Designing a minibinder for a BON domain-containing protein

The target is a BON domain-containing protein from Burkholderiaceae.

Target sequence: MMLGLACVVAIPLSAHAQSSSPVTAASVAAPGVDSKAADRALRKDVVRALTRTKGLNSTRITVRVKEGAVTLEGSVPEQAEVDLATQAAQSVSGVTSVKNTLAIFGLSGNQ

Starting binder sequence: SRAMVDARIDYFARQPRVTEEEGAYFFRFMVDHVDSEAQGRRVSRVLRRMERRHGVPFPRNVLDFFN

Predicted starting complex, target first:
Amino acid sequence: MMLGLACVVAIPLSAHAQSSSPVTAASVAAPGVDSKAADRALRKDVVRALTRTKGLNSTRITVRVKEGAVTLEGSVPEQAEVDLATQAAQSVSGVTSVKNTLAIFGLSGNQ
Amino acid sequence: SRAMVDARIDYFARQPRVTEEEGAYFFRFMVDHVDSEAQGRRVSRVLRRMERRHGVPFPRNVLDFFN
């Protein structure tokens, strides 16, 4: 039938570092862990990702996070930056959705 | 690299004028290079000054990033 899947055998190299994150499940007794702290940490990660995105001016972007849902508010100079901001936020681990409500500043679209 | 970061913080702290573009550059630079609490506090002070003195319109998540 189709045992041409031999090409998969050529990449067994992920058997080494399975624990890519040092998970400390034994620390589940960390009281005070709540969704607010997780949202705050995720918001920081999103802000960092936006700030590190070349061609994106993120200093007018407000990032809101609630239970993994990210909302981008504020403005950017160009339409391409609206798209970059969404892509950068989506790339952050823990983001479940991105709602982009950014406007283009400098447009007098008061229409 | 710490000396470079400190010099950049001092430079922007002393400017008689700061544009929004310069403020954006400053924040971006510091996000990439600040790695101590002391530098972070200084950066926060400069960011708040930029907002107050120069009218740079920073959102809260920028002003509080290094706190």

Every structure and binding effect described here is a computational prediction, not a measurement.

1. Q: Binder Phe27 rests against target Val47 and Thr51, Val31 against target Thr51, and Phe65 against target Lys44 and Val47, with a backbone hydrogen bond to that lysine. Binder Pro57 grazes target Thr59 and Arg60. What does Phe27Tyr/Val31Glu/Pro57Glu/Phe65Gln do?

A: Predicted affinity decreases sharply, and the starting binder remains the parent sequence. The candidate has no reliable placement on the target. Polar and charged groups probably suit this nonpolar patch of the target helix poorly, though no single replacement can be blamed.

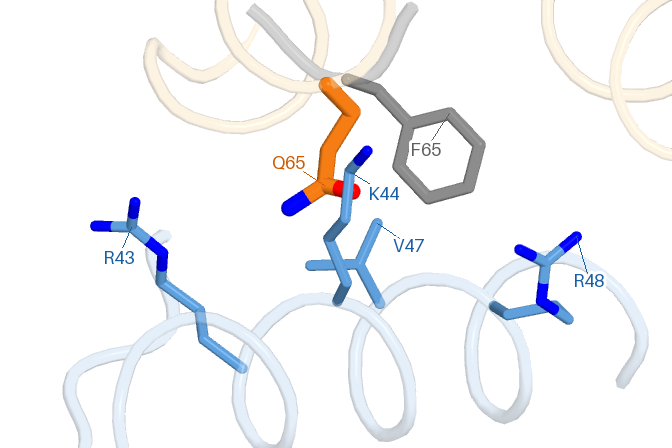
Phe65Gln, laid onto the parent's pose, near target Arg43, Lys44, Val47 and Arg48, with the old side chain gray, the new one orange and target residues blue. In every panel, a dashed line is a polar contact in that particular model; the description keeps to bonds found in a majority of the models.

2. Q: Asp32, in binder helix 2, forms a salt bridge with target Arg52. What happens when Asp32Glu lengthens it by one carbon?

A: The candidate comes out behind in the prediction, and its position is uncertain. Since the charge is the same, side-chain geometry may matter in this parent.

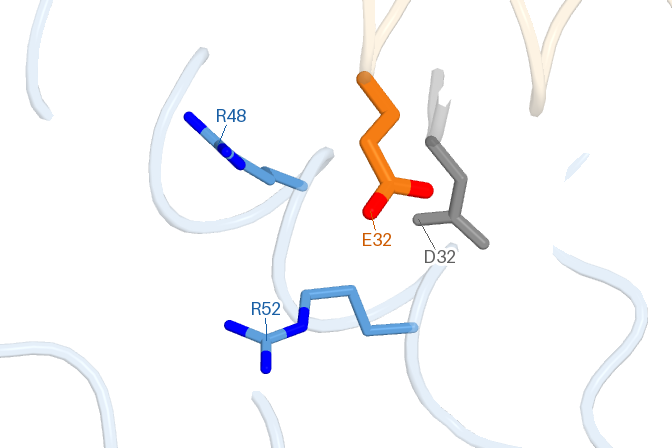
Asp32Glu beside target Arg48 and Arg52.

3. Q: Arg28, also in binder helix 2, leans on target Thr51 and lies near the like charge of target Lys54. How does Arg28Leu fare?

A: It is predicted to be harmful, and no dependable complex emerges. Any relief from repulsion is apparently outweighed by losing arginine's long, charged side chain.

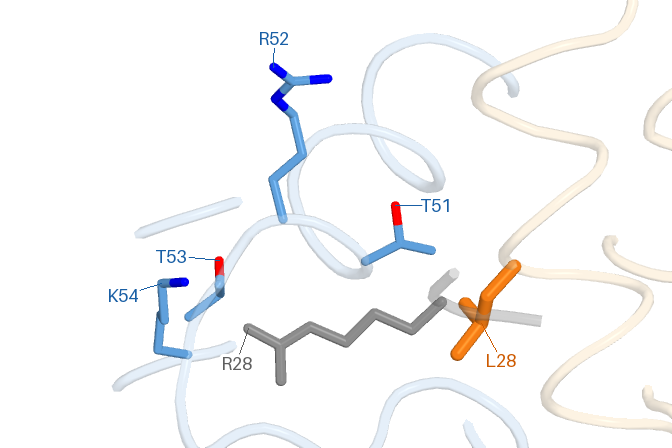
Arg28Leu beside target Thr51, Arg52, Thr53 and Lys54.

4. Q: Binder Val31 touches target Thr51. In binder helix 4, Asn61 meets target Val47, Val62 brushes target Thr59, and Phe65 covers target Lys44 and Val47. What follows from Val31Ala/Asn61Ser/Val62Ser/Phe65Tyr?

A: The modelled interaction gets much weaker, with no clear binding arrangement. Shrinking several side chains may remove needed packing, but their individual effects cannot be separated.

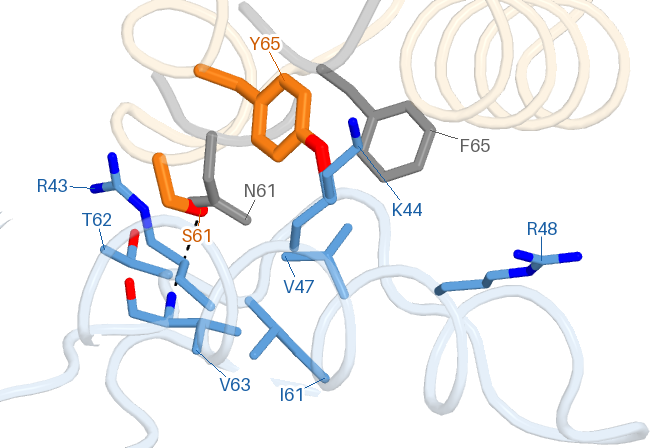
Asn61Ser/Phe65Tyr with target residues including Lys44, Val47, Ile61 and Val63.

5. Q: Pro59, in the binder loop before helix 4, lies against target Thr59, Ile61 and Thr62, where a loop leads into a strand. What does Pro59Thr do?

A: Predicted binding is greatly improved, and this becomes the parent sequence. Binder Thr59 makes a backbone-to-backbone hydrogen bond with target Thr59, bonds to the backbone of target Ile61, and nestles against target Arg60 and Ile61. Elsewhere, binder Arg28 gains a hydrogen bond to the backbone of target Arg52, and binder Val62 settles against target Thr59. Unlike proline, threonine has a backbone NH and a hydroxyl, which probably let it pair with the target's exposed backbone.

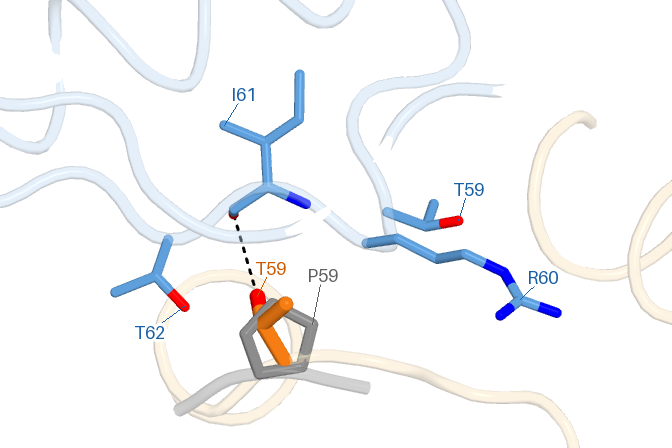
Pro59Thr beside target Thr59, Arg60, Ile61 and Thr62.

6. Q: Asp6 and Arg8 in binder helix 1, and Val43 and Val46 in binder helix 3, make no lasting contact with the target. What comes of Asp6Ser/Arg8Leu/Val43Ala/Val46Met?

A: Predicted affinity increases, and all four replacements join the parent sequence. The new residues also stay off the target, and binder Arg28 loses its bond to target Arg52, so contacts do not explain the gain. Alanine and methionine favor helices more than valine does, which might steady the fold.

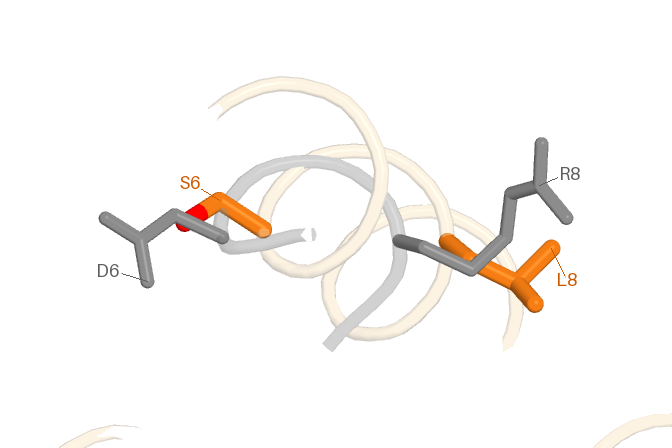
Asp6Ser/Arg8Leu, with no target residue close enough to draw.

7. Q: In the new parent, binder Arg28 still leans on target Thr51. What does Arg28Leu do here?

A: Predicted binding is greatly reduced, and the binder cannot be placed with confidence. Leucine has now fallen behind in both parents, suggesting that a nonpolar surface alone cannot do arginine's job.

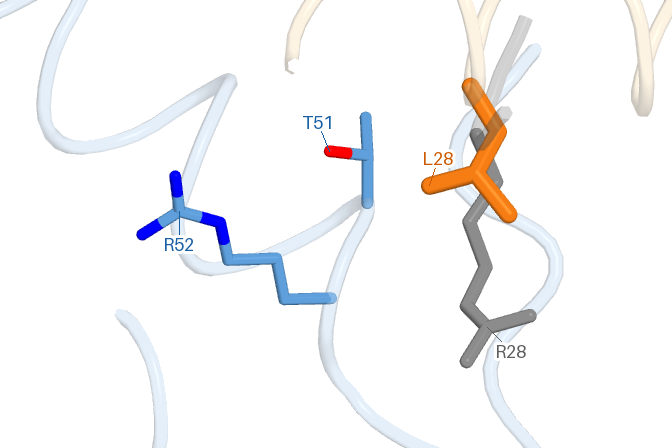
Arg28Leu beside target Thr51 and Arg52.

8. Q: Binder Glu20 hydrogen-bonds to target Asn57 and forms a salt bridge with target Arg60, which binder Pro57 also touches. Binder Ala24 grazes target Asn57 and Thr59, while binder Asn61 meets target Val47 and bonds to the backbone of target Val63. How does Glu20Phe/Ala24Asn/Pro57Ser/Asn61Asp fare?

A: It comes out behind in the prediction. Binder Phe20 spreads over target Asn57, Arg60, Pro77 and Phe105, Asn24 meets target Asn57, and Phe27 reaches target Thr59. Binder Asp61 keeps asparagine's contacts and adds a salt bridge to target Arg43. These gains may not repay the loss of Glu20's polar bonds and the looser contact of binder Ser57 with target Arg60.

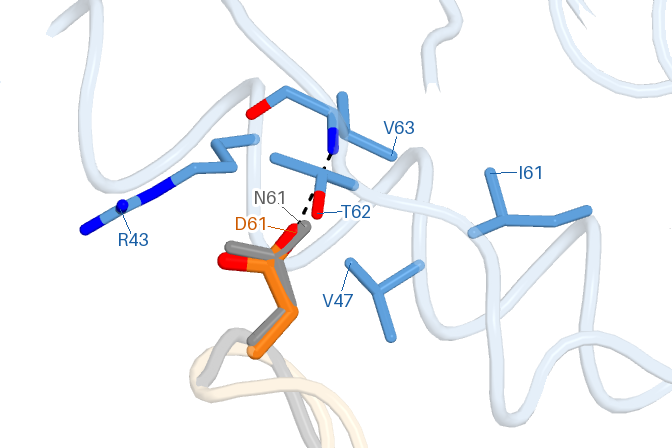
Asn61Asp beside target Arg43, Val47, Ile61, Thr62 and Val63.

9. Q: Binder Glu20 pairs with target Asn57 and Arg60, binder Phe58 and Val62 press on target Thr59, and binder Thr59 bonds to the target backbone. What is the effect of Glu20Trp/Phe58His/Thr59Arg/Val62Thr?

A: The set is predicted to be very harmful, leaving no trustworthy pose. Removing an acid and adding a positive charge near target Arg60 could contribute, as could the more polar surroundings of target Thr59.

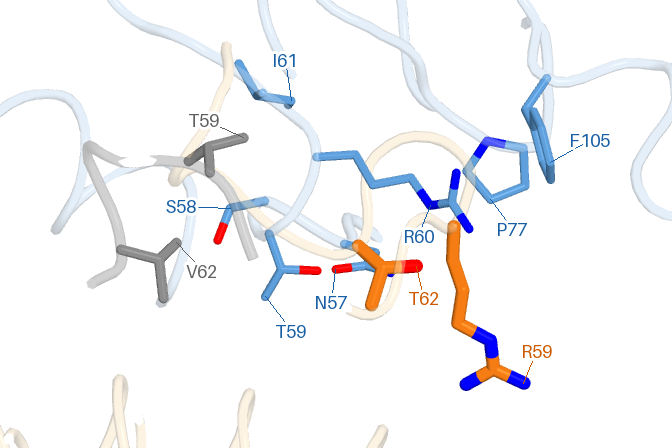
Thr59Arg/Val62Thr, laid onto the parent's pose, near target Asn57 through Ile61, Pro77 and Phe105.

10. Q: Binder Asp32 still forms its salt bridge with target Arg52. What does Asp32Glu do in the present parent?

A: Predicted binding is essentially unchanged, and the parent keeps aspartate. Binder Glu32 holds no steady target contact. The bridge seems dispensable here, perhaps because the loop now anchors the binder better than in candidate 2.

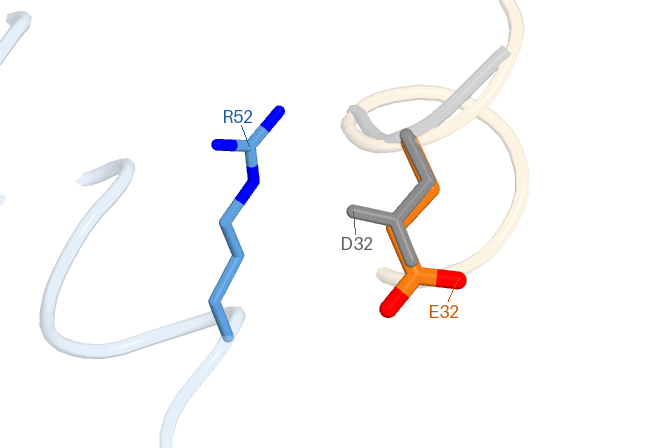
Asp32Glu beside target Arg52.

11. Q: Binder Arg28 lies against target Thr51. What happens with Arg28Asn, which is shorter and neutral but still polar?

A: Predicted affinity decreases steeply. Binder Asn28 still touches target Thr51, and binder Asn61 gains contact with target Thr62, so the contacts offer no explanation. Together with leucine, this result suggests that arginine's length or charge matters.

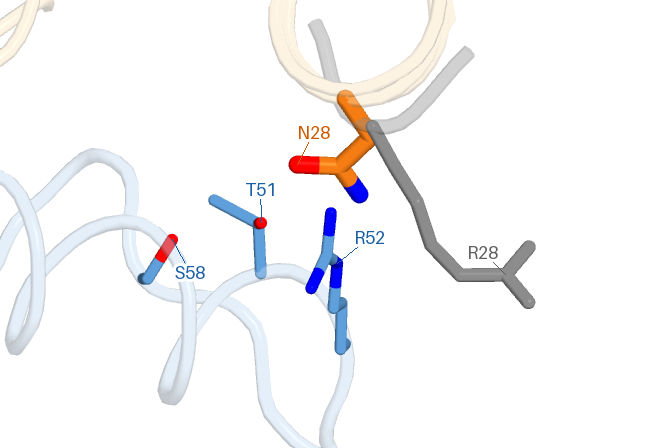
Arg28Asn beside target Thr51, Arg52 and Ser58.

12. Q: Binder Phe65 covers target Lys44, Val47 and Arg48, with a backbone hydrogen bond to that lysine. How does Phe65Ile fare?

A: The modelled interaction gets weaker. Binder Ile65 touches the same residues, but its backbone bond moves to target Arg48. Binder Arg28 and Val31 gain contacts with target Arg52, while binder Phe27 leaves target Val47. A flat ring may seat the binder on this helix better than a smaller, branched side chain.

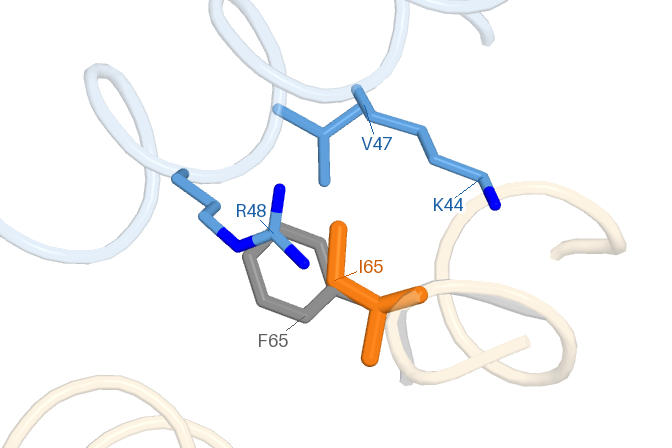
Phe65Ile, with the old binder laid onto the new pose, near target Lys44, Val47 and Arg48.

13. Q: Binder Arg28 and Val31 share target Thr51, and the valine also reaches target Arg48. Binder Phe58 touches target Thr59, and binder Thr59 bonds to the target backbone. What follows from Arg28Val/Val31Ala/Phe58Ala/Thr59Ile?

A: The candidate comes out far behind in the prediction, without a settled pose. Smaller side chains probably give up packing, and isoleucine lacks threonine's hydroxyl, but the blame cannot be divided.

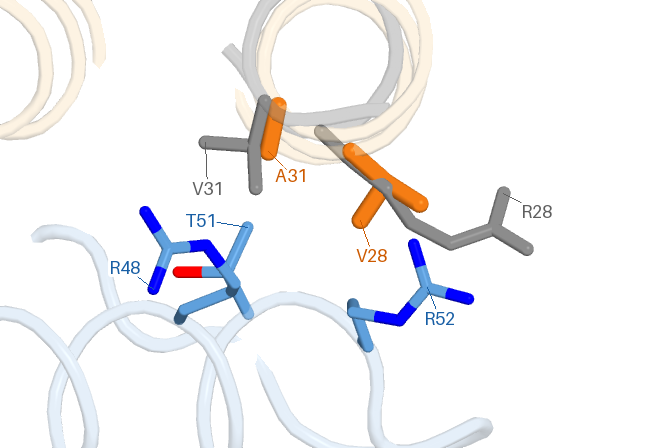
Arg28Val/Val31Ala, laid onto the parent's pose, near target Arg48, Thr51 and Arg52.

14. Q: Binder His33, Met46 and Glu51 have no regular target partners. Binder Thr59 bonds to the target backbone and rests against target Arg60 and Ile61. What does His33Asn/Met46Leu/Glu51Gln/Thr59Ser do?

A: Predicted binding is reduced. Binder Ser59 keeps the hydrogen bonds but loses the packing against target Arg60 and Ile61. The missing methyl group is a plausible cause, although the other replacements may contribute.

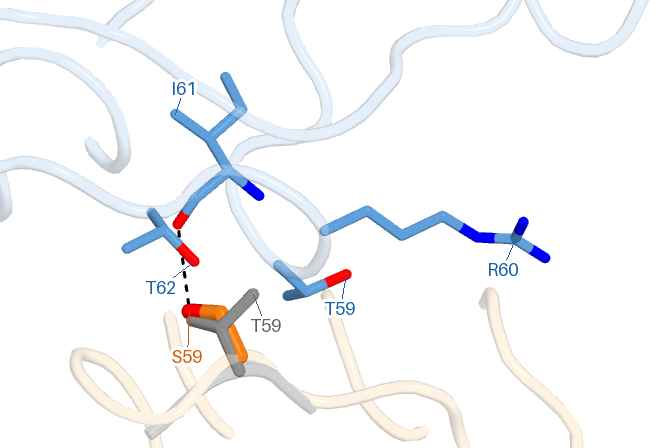
Thr59Ser beside target Thr59, Arg60, Ile61 and Thr62.

15. Q: Binder Glu20 and Asp32 pair with target Arg60 and Arg52, respectively. Binder Phe27 covers target Val47 and Thr51, and Phe58 meets target Thr59. What comes of Glu20Leu/Phe27Ser/Asp32Ala/Phe58Val?

A: The modelled interaction gets far weaker, and no convincing complex forms. Losing acids and aromatic rings together probably removes both charge pairing and nonpolar contact.

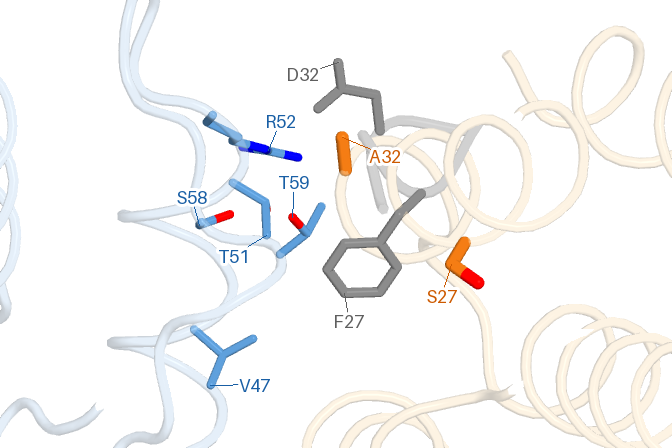
Phe27Ser/Asp32Ala beside target Val47, Thr51, Arg52, Ser58 and Thr59.

16. Q: Pro57, in the binder loop, sits against target Arg60. What is the effect of Pro57Ala?

A: It is predicted to be strongly harmful. Binder Ala57 only skims target Thr59 and Arg60. Proline's ring likely supplies a packing surface and restrains the backbone, which may hold the loop in shape for hydrogen bonding.

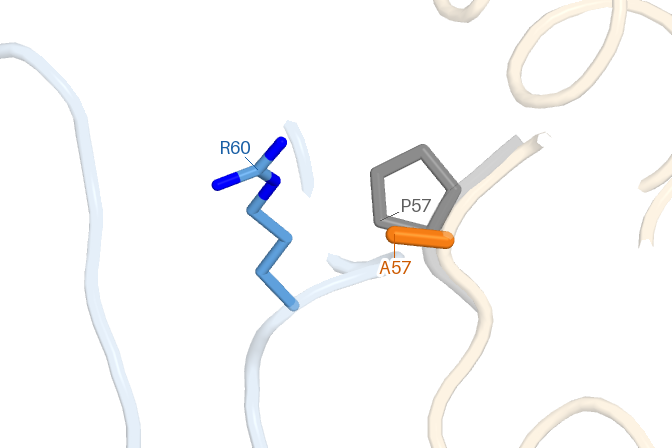
Pro57Ala beside target Arg60.

17. Q: Binder Thr59 combines hydrogen bonds to the target backbone with packing against target Arg60 and Ile61. What does Thr59Ser do alone?

A: Predicted affinity decreases. Serine retains the bonds and the contact with target Arg60 but no longer packs against target Ile61, while binder Asn61 picks up target Thr62. This isolated replacement supports the inference that threonine's methyl group is useful.

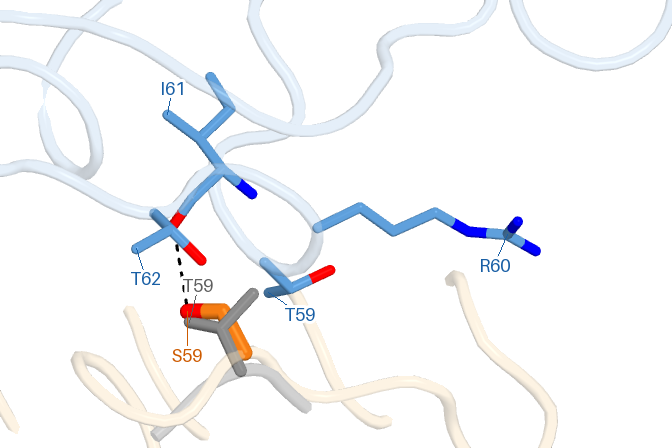
Thr59Ser with target Thr59, Arg60, Ile61 and Thr62.

18. Q: Val31, in binder helix 2, fits against target Arg48 and Thr51. How does Val31His fare?

A: It comes out far behind in the prediction, with its placement unresolved. The larger, more polar ring may not fit where compact valine does.

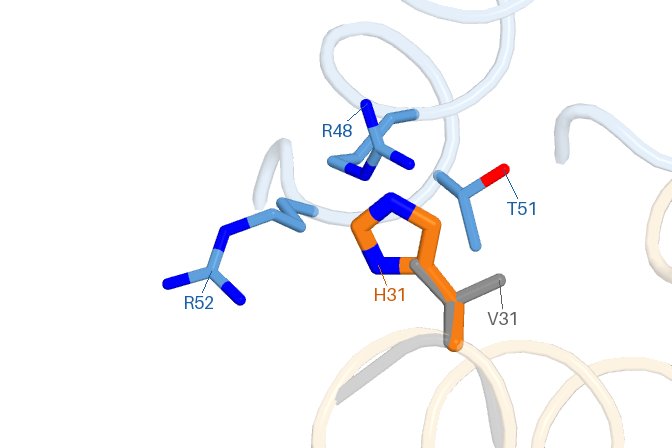
Val31His, laid onto the parent's pose, near target Arg48, Thr51 and Arg52.

19. Q: The ring of binder Phe65 lies across target Lys44, Val47 and Arg48. What happens when Phe65Tyr adds a hydroxyl?

A: The replacement is predicted to be harmless but brings no clear gain, so phenylalanine stays. Binder Tyr65 keeps the packing and hydrogen-bonds to target Arg48, while the backbone bond to target Lys44 is lost. The shared aromatic ring appears to be what counts.

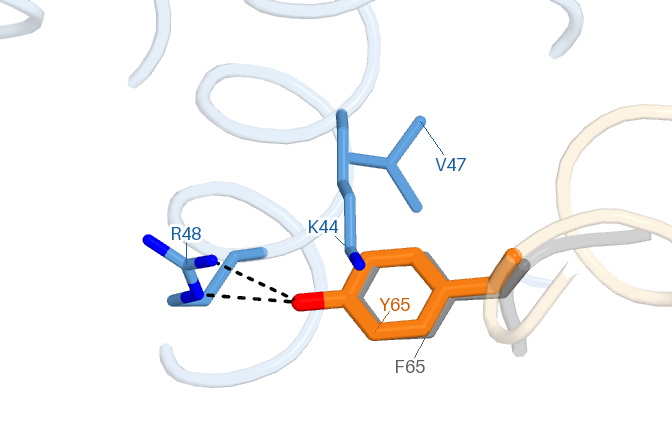
Phe65Tyr beside target Lys44, Val47 and Arg48.

The best design overall is candidate 6, which carries Asp6Ser/Arg8Leu/Val43Ala/Val46Met/Pro59Thr. Its predicted binding is greatly improved over the start, and its interface is modelled with confidence.

Final binder sequence: SRAMVSALIDYFARQPRVTEEEGAYFFRFMVDHVDSEAQGRRASRMLRRMERRHGVPFTRNVLDFFN

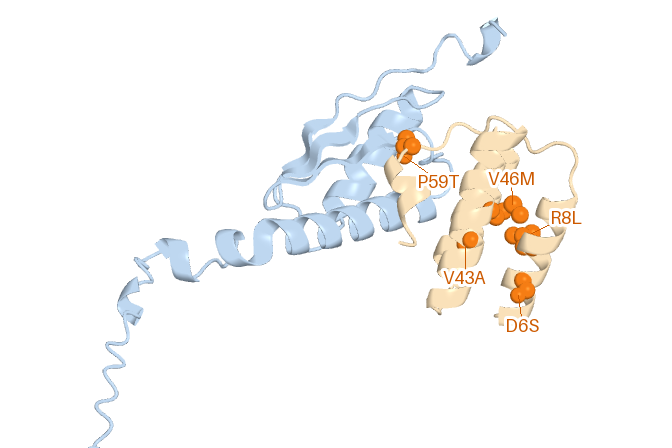
The whole final complex, with the target pale blue, the binder pale orange and side chains that differ from the start as orange spheres.

Along the target's loop and strand, the predictions favor backbone pairing supported by close packing. Binder position 59 does best with threonine, which hydrogen-bonds to target Thr59 and Ile61 and offers more packing than serine. Proline is disfavored there, yet strongly preferred to alanine at binder position 57, against target Arg60. Binder Phe58 and Val62 provide nonpolar cover for target Thr59, Glu20 supplies an acid for target Arg60, and Asn61 bonds to the backbone of target Val63, although these are tested only in groups.

On the target helix, the predictions favor an aromatic ring at binder position 65, compact valine at 31 and arginine at 28, alongside Phe27, which is never replaced alone. Together they cover target Lys44, Val47, Arg48 and Thr51. The salt bridge from binder Asp32 appears less important in the final design, and the replacements in helices 1 and 3 help as a set. The changes to avoid are leucine or asparagine at binder position 28, histidine at 31, loss of the ring at 65, and making several nonpolar interface residues smaller or more polar at once.